# Fitting an antibody to phosphoribosyl-ATP pyrophosphatase

How can an antibody grip helices that mix acidic side chains with lysines, tyrosines and small hydrophobic groups? Covering nonpolar surface is usually favorable, but a charge stripped of water needs a partner. This is the problem posed by our target, phosphoribosyl-ATP pyrophosphatase from Listeria monocytogenes serotype 4b.

Target: MLNDLYEEIKLRKTQPREGSYTNYLFDKGLDKILKKVGEEATEVVIAAKNNEQELIAEVSDLTYHLLVLLAEQNIPLSKIQAELQNREGKLSTTRDRKEINDL

Starting antibody Fv: VH: EVQLVQSGAEVKKPGASVKVSCKASGYNITNHWTHWVRQAPGQGLEWIGGILLLLDMLIYRRKFQGRVTMTADTSTSTVYMELSSLRSEDTAVYYCARAHSKRLDYWGQGTLVTVSS VL: DVQVTQSPSSLSASVGDRVTITCRSSQSLGGLFVRQPLSWYLHKPGKAPQLLIYEASNRASGVPDRFSGSGSGTDFTLTISSLQPEDFATYYCMQIDDFPPTFGQGTKVEIK

Predicted structure:
């Protein structure tokens, strides 16, 4: 799911569509995307104090904007996954982390 | 049940300041944005700013930057908006509103501020 | 700042009429994977504004089902399927996708 969403976001960057919110974000650029990430993160904190369904919705909105940020900066989602897998290996003696084969 | 009760109408001269209160009941004001919105005679609604105590955040609309101050007193569950250097065009009804997610679900009754010479 | 523009600015109608009000945003408000933070409010003089619709199409608690919202991207609609005496008021759309929040200029619904 997240990989597919990330690929769709990247597709909007290389193949724009009129009326697309994703294209609007890329057109406005990094500062706009960062503003949205901050705003959605704030809403996550609020929702966590108030309502489970709103928390799910706000986390979804934040996740989307984080992926747009990665795409804006040309950072493959697989590098995030690799970083987290590396930390797991350092915190445990687990054995089966050969390589990350993600986009 | 959620309720917002505002302070009474005020008449001010140009150059003065006004401080409007908004007393909340039925929820914890720390955990929600409180927004302030005004309506000048014959005009639509205009957002002024917001305060979120949970994260110690204040955001003001640029046109009010430097003239507006928003504060709160959690012990009385009250949010305040102070507008200084008043002009005749600041004559309006001022509303406080609770935000829930990205919507204003509860509003105060409004406070008329009249600025006249 | 994001501009939202309502149409019409006023209308005259009778009880029982179907009323449609539009709101156009200067920028896309959310999309397929992101909620659209467009809301509608009812306002009568001397009273607090009242939330009717949020996220373009969701009715707020206690709002009668004659009120509905629709639309996506830049174009949004509030519909009142059968106008009631208490519905004569001014209606506002508001976006809160991008700070600062902005309101439409309002649509006054008057008795014919």
């Amino acid at each position: 799911m997240l990989n597919d969403l990330y690929e769709e976001i990247k597709l909007r960057k290389t193949q724009p569509r009129e009326g697309s919110y994703t294209n609007y974000l890329f057109d406005k650029g990094l500062d706009k995307i960062l503003k949205k990430v901050g705003e959605e993160a704030t809403e996550v904190v609020i929702a966590a104090k108030n309502n489970e369904q709103e928390l799910i919705a706000e986390v979804s909105d934040l996740t989307y904007h984080l992926l747009v940020l990665l795409a804006e900066q040309n950072i493959p989602l697989s590098k995030i996954q690799a970083e987290l897998q590396n930390r797991e290996g350092k915190l445990s003696t687990t054995r089966d982390r050969k390589e990350i084969n993600d986009l | 049940e959620v309720q917002l009760v505002q302070s009474g109408a005020e008449v001010k001269k140009p150059g003065a300041s006004v401080k409007v209160s908004c007393k909340a009941s039925g929820y914890n004001i720390t955990n929600h944005w409180t927004h302030w919105v005004r309506q000048a005679p014959g005009q639509g609604l205009e957002w002024i700013g917001g305060i979120l105590l949970l994260l110690d955040m204040l955001i003001y609309r640029r046109k009010f930057q430097g003239r507006v101050t928003m504060t709160a007193d959690t012990s009385t569950s009250t949010v305040y908006m102070e507008l200084s250097s008043l002009r005749s065009e600041d004559t309006a009804v001022y509303y406080c509103a609770r935000a829930h997610s990205k919507r204003l679900d509860y509003w105060g009754q409004g406070t008329l501020v009249t600025v006249s010479s | 700042d994001v501009q939202v523009t309502q149409s019409p600015s006023s209308l005259s109608a009778s009880v029982g009429d179907r009323v449609t009000i539009t709101c156009r945003s200067s920028q896309s408000l959310g999309g397929l994977f992101v909620r659209q933070p467009l809301s509608w409010y009812l306002h009568k003089p001397g009273k607090a504004p009242q939330l009717l619709i949020y996220e373009a199409s969701n009715r707020a608690s206690g709002v009668p089902d004659r009120f509905s919202g629709s639309g996506s991207g830049t174009d949004f609609t509030l519909t009142i399927s059968s106008l009631q005496p208490e519905d004569f008021a001014t209606y506002y759309c508001m976006q809160i996708d991008d700070f600062p929040p902005t309101f439409g200029q309002g649509t006054k619904v008057e008795i014919k």

The prefixes H: and L: mark the antibody's heavy and light chains, target residues have no prefix, and numbering is sequential along each chain. All structures and changes in binding here are computed, not measured.

## Mutant 1

Problem: What happens with H:W33F, L:G30S, L:F33Y and L:V34G together? H:W33 grazes T42, E43 and I46, and L:G30 grazes Y21. L:F33 rests against L5 and Y64, and L:V34 against Y21, Y64 and H65.

Solution: The modelled interaction gets far weaker, so the starting design remains the current lead. No reliable pose emerges, leaving no contacts to explain why.

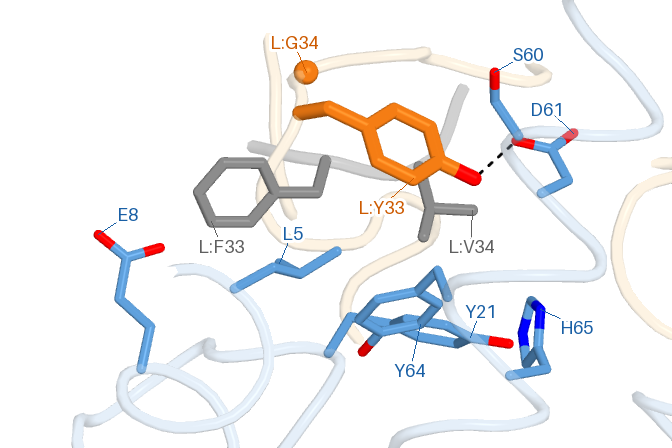
L:F33Y and L:V34G near L5, Y21, Y64 and H65, with old side chains gray, new ones orange and target residues blue. Only one of the repeated predictions is pictured each time, with dashes for its possible hydrogen bonds; the description keeps to bonds found in a majority of the models.

## Mutant 2

Problem: L:V34, in CDR-L1, meets the rings of Y21, Y64 and H65. What does the extra carbon of L:V34I do?

Solution: Predicted binding hardly changes, and valine stays. Isoleucine keeps those contacts and reaches D61, apparently to little benefit.

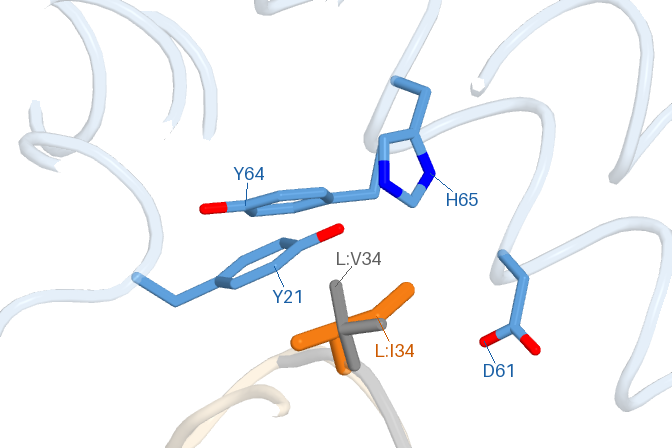
L:V34I beside Y21, D61, Y64 and H65.

## Mutant 3

Problem: L:F33 touches L5 and Y64, while L:P37 has no stable partner. How do L:F33Y and L:P37R fare?

Solution: This mutant is predicted to bind more tightly and becomes the current lead. Tyrosine keeps the ring contacts and hydrogen-bonds to E8, while arginine forms salt bridges with E40, E58 and D61. Both plausibly help by giving acidic groups a partner, though their contributions cannot be separated.

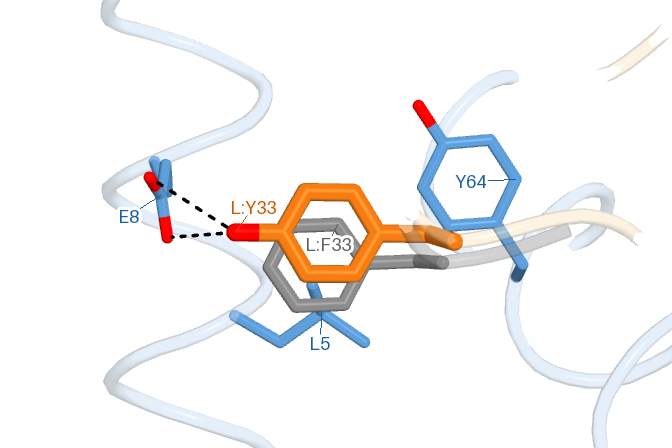
L:F33Y with L5, E8 and Y64.

## Mutant 4

Problem: H:M57 brushes T42, and L:G30 brushes Y21. What follows from H:M57H with L:G30M?

Solution: Modelled binding weakens, and neither is kept. Histidine still only brushes T42, while methionine lies against S20 and Y21. Hydrogen bonds from L:Q27 to Y24 and L:Y33 to E8 disappear, perhaps because added bulk displaces CDR-L1.

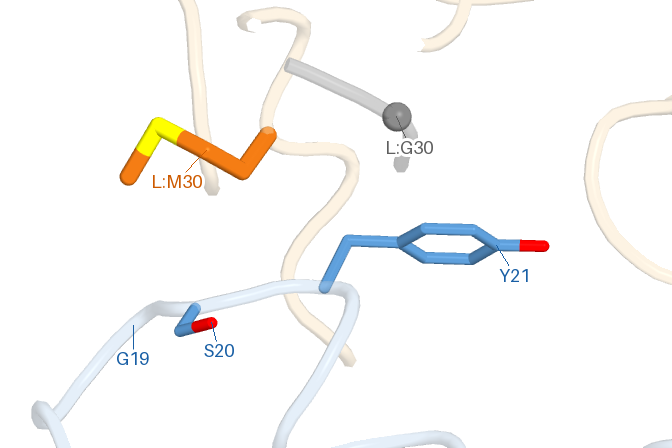
L:G30M near G19, S20 and Y21, with the old binder overlaid on the new pose.

## Mutant 5

Problem: What about L:G30S, L:V34G, L:R37G and L:N58T? L:G30 skims Y21, L:V34 meets the aromatic patch (Y21, Y64, H65), L:R37 pairs with acids, and L:N58 has no regular contact.

Solution: The mutant is predicted to bind more weakly and is dropped. The pose shifts, and of the new residues only serine holds a contact, with Y24. Losing the valine packing and arginine salt bridges is a likely cause.

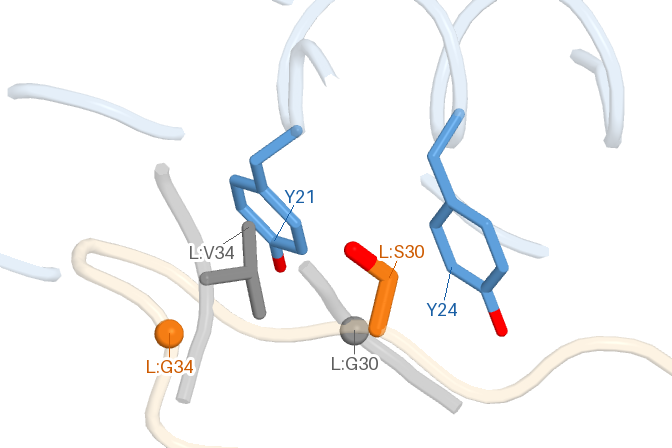
L:V34G and L:G30S with Y21 and Y24, the old binder superposed on the new pose.

## Mutant 6

Problem: H:H100, in CDR-H3, leans on E54, and L:V34 on the aromatic patch. How does binding respond to H:H100N plus L:V34G?

Solution: The modelled interaction gets weaker, so the current lead stands. Asparagine scarcely reaches E54, and glycine only grazes D61. Either loss of packing could contribute.

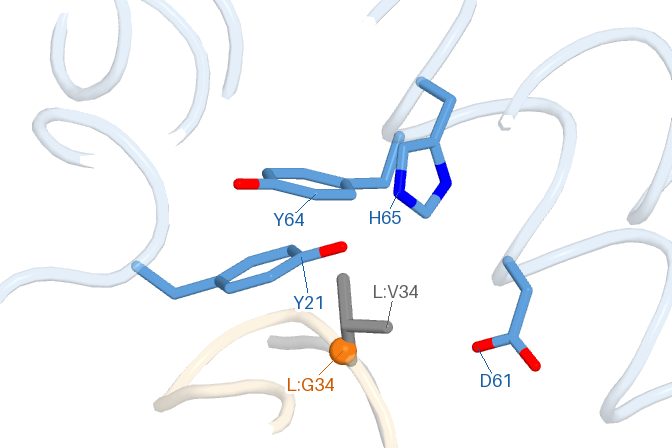
L:V34G with Y21, D61, Y64 and H65.

## Mutant 7

Problem: H:W33 lightly touches T42, E43 and I46, L:F99 makes backbone hydrogen bonds with K35 and E39, and H:T30 and L:P100 lack lasting contacts. What do H:T30A, H:W33F, L:F99H and L:P100Q do?

Solution: Predicted binding tightens, and all four enter the current lead. H:F33 settles against I46, while L:H99 contacts E39 and T42 and hydrogen-bonds to E43. The other two remain unengaged. A closer fit along this helix may be responsible, but no single substitution can be credited.

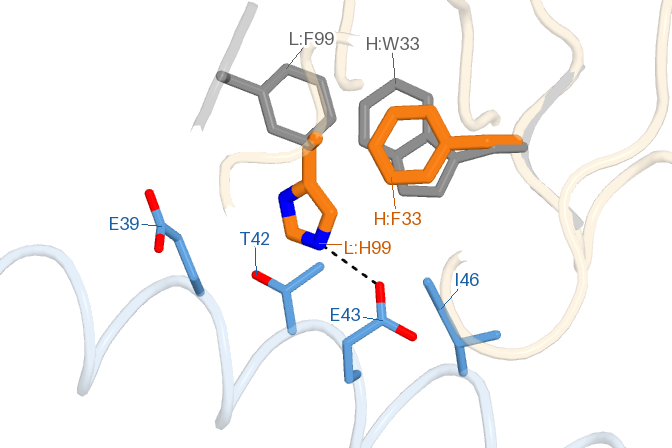
L:F99H and H:W33F near E39, T42, E43 and I46, with the old binder overlaid on the new pose.

## Mutant 8

Problem: L:R35 lies against A57 and forms salt bridges with E54, E58 and D61. What is the effect of L:R35M?

Solution: The antibody is predicted to bind more weakly, so arginine stays. Methionine preserves the A57 contact but cannot pair with the acids, suggesting that charge matters here.

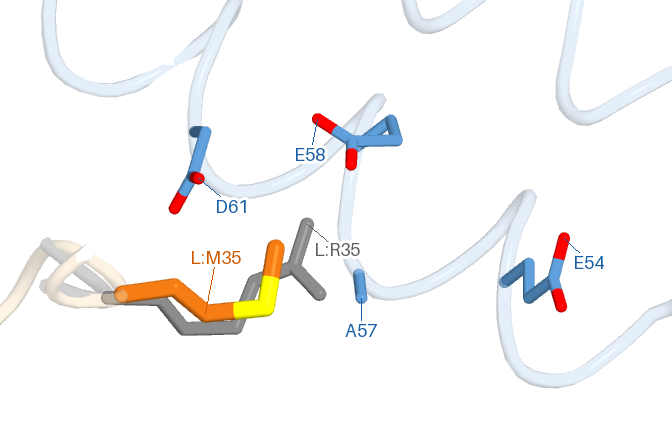
L:R35M among E54, A57, E58 and D61.

## Mutant 9

Problem: H:N31 touches K49 and has a backbone hydrogen bond with N50, while L:V34 occupies the aromatic patch. What comes of H:N31R with L:V34I?

Solution: Modelled binding is about the same, and neither is adopted. Arginine adds a hydrogen bond to the K49 backbone, and isoleucine keeps valine's partners. L:Y33 loses its hold on E8, possibly offsetting any gain.

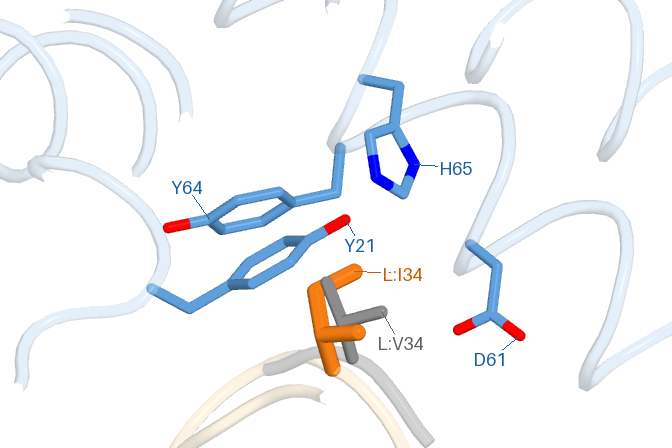
L:V34I with Y21, D61, Y64 and H65.

## Mutant 10

Problem: How do H:A99S, L:G30S, L:Y33F and L:V34G combine? H:A99 has no stable partner, L:G30 skims Y21, L:Y33 engages L5, E8 and Y64, and L:V34 meets the aromatic patch.

Solution: The modelled interaction gets much weaker, and the mutant is discarded. The serines add nothing, while L:F33 and L:G34 both disengage. This stretch of CDR-L1 appears to lose its anchor.

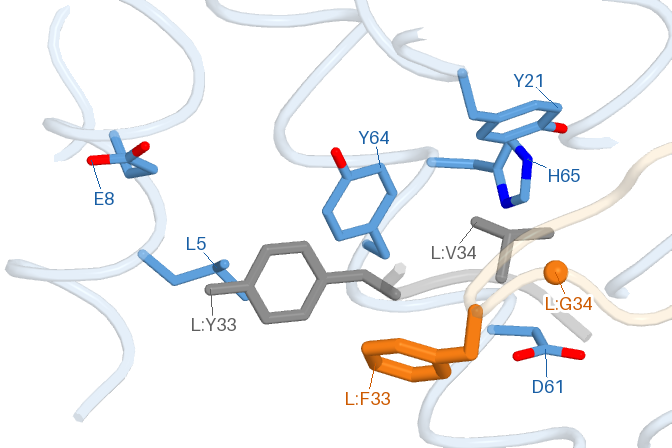
L:Y33F and L:V34G with L5, E8, Y21, Y64 and H65.

## Mutant 11

Problem: L:R35 pairs with E54, E58 and D61, while L:D98 just reaches K35 and E39. What do you expect from L:R35L and L:D98H?

Solution: Weaker binding is predicted, leaving the current lead unchanged. Histidine rests on K35 and has a backbone hydrogen bond with E39, while leucine manages only a backbone hydrogen bond with D61. As with methionine, the missing salt bridges probably matter.

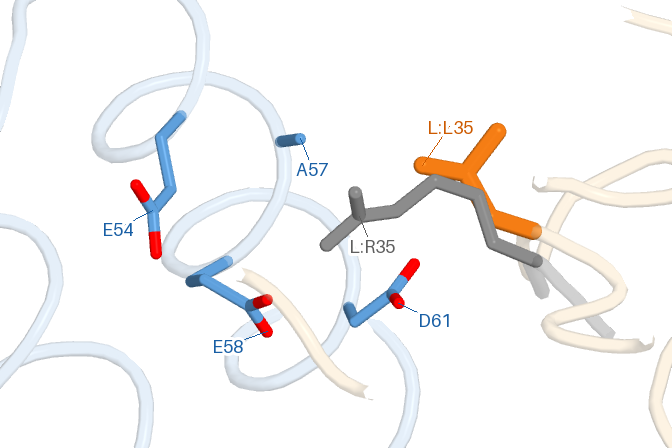
L:R35L among E54, A57, E58 and D61.

## Mutant 12

Problem: L:G31 makes only glancing contact with Y21. What does L:G31N change?

Solution: The modelled interaction gets stronger, making this the current lead. Asparagine lies against Y21 and hydrogen-bonds to T22 and Y64. Its small amide seems well suited to the hydroxyl groups around the aromatic patch.

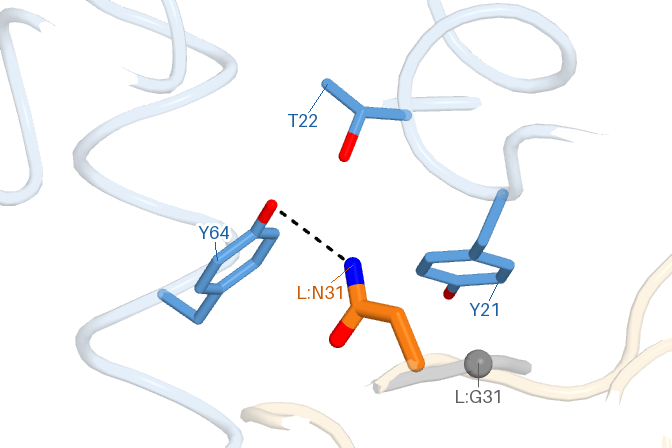
L:G31N beside Y21, T22 and Y64.

## Mutant 13

Problem: H:S101 hydrogen-bonds to E54 and E58, and L:R37 pairs with E40, E58 and D61. How do H:S101H and L:R37E fare?

Solution: Predicted binding weakens, and both are set aside. Histidine finds hydrogen bonds to E43 and N50, but glutamate gives up the salt bridges and puts negative charge near D61. The charge reversal probably outweighs the new contacts.

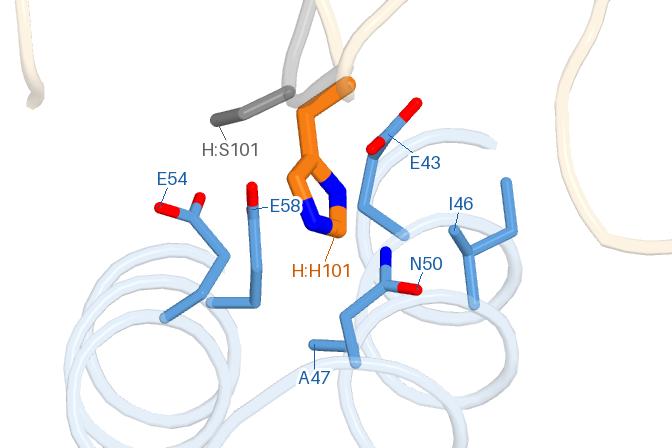
H:S101H with E43, I46, A47, N50, E54 and E58.

## Mutant 14

Problem: L:R37 pairs with those same acids, and L:H99 contacts E39 and T42. What if L:R37P and L:H99F restore the starting residues?

Solution: This mutant is predicted to bind more weakly and is not kept. Phenylalanine lies against E39, T42 and E43, whereas proline holds no contact, making the lost arginine the likelier cause.

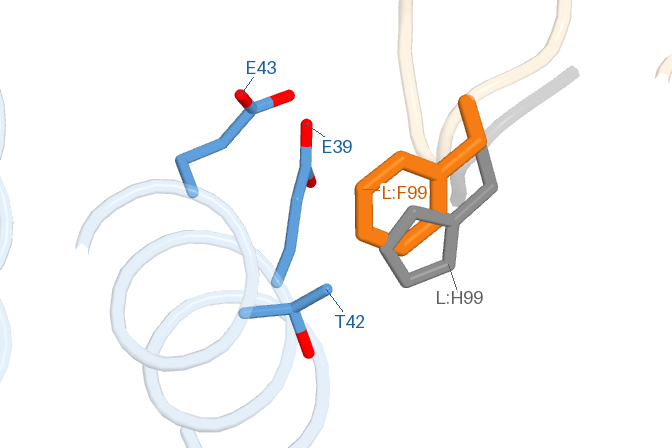
L:H99F beside E39, T42 and E43.

## Mutant 15

Problem: L:H99 rests on E39 and T42 and has a backbone hydrogen bond with E39. What does L:H99G do?

Solution: The modelled interaction is essentially unchanged, and histidine stays. Glycine keeps the backbone bond, and neighboring L:D98 gains a salt bridge with K32. The side chain seems dispensable, or its loss is compensated.

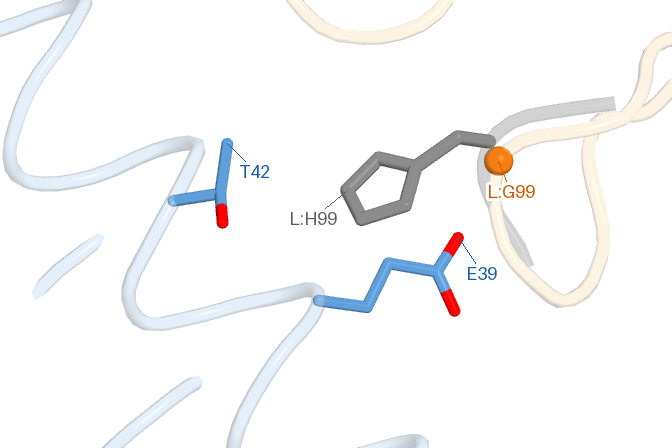
L:H99G with E39 and T42.

## Mutant 16

Problem: L:V34 still sits against Y21, Y64 and H65. What does L:V34G do alone?

Solution: Predicted binding becomes far weaker, so valine is retained. Glycine holds no contact, and H:K102 trades E39 for E54 and E58. Valine probably both covers the rings and steadies the loop, which fits the decline in every mutant carrying L:V34G.

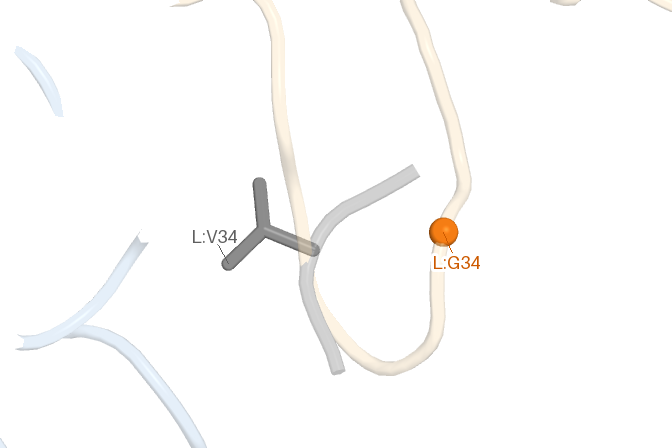
L:V34G with the old binder overlaid on the new pose and no target residue near enough to draw.

## What this target wants

Mutant 12 is the best design overall, predicted to bind far more tightly than the start. It carries H:T30A, H:W33F, L:G31N, L:F33Y, L:P37R, L:F99H and L:P100Q.

Final design: VH: EVQLVQSGAEVKKPGASVKVSCKASGYNIANHFTHWVRQAPGQGLEWIGGILLLLDMLIYRRKFQGRVTMTADTSTSTVYMELSSLRSEDTAVYYCARAHSKRLDYWGQGTLVTVSS VL: DVQVTQSPSSLSASVGDRVTITCRSSQSLGNLYVRQRLSWYLHKPGKAPQLLIYEASNRASGVPDRFSGSGSGTDFTLTISSLQPEDFATYYCMQIDDHQPTFGQGTKVEIK

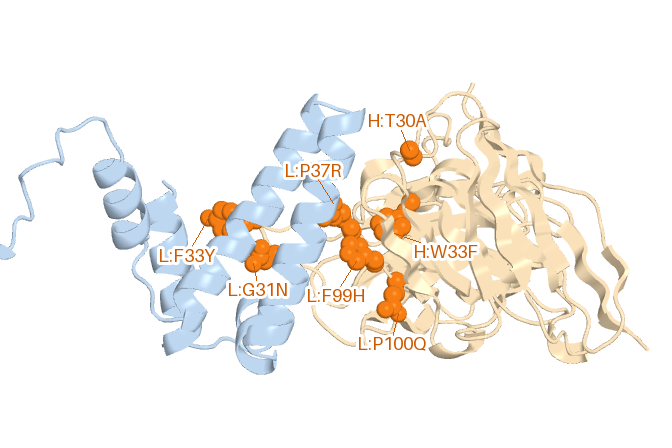
The final complex, with the target pale blue, the binder pale orange and side chains that differ from the start as orange spheres.

The predictions favor a CDR-L1 that matches each patch in kind. That means a branched hydrophobic residue, L:V34 or isoleucine, against Y21, Y64 and H65, and the amide of L:N31 bonding to T22 and Y64. It also means positive charges, L:R35 and L:R37, facing E40, E54, E58 and D61. L:Y33 adds a hydrogen bond to E8, though its own benefit is never isolated.

In the modelled heavy chain, H:F33, H:L52, H:L54 and H:L55 supply nonpolar cover for T42, V45 and I46, although the leucines go untested. The L:H99 side chain appears optional. The predictions argue against glycine in place of L:V34, and against removing or reversing the charge of either CDR-L1 arginine at the acidic patch.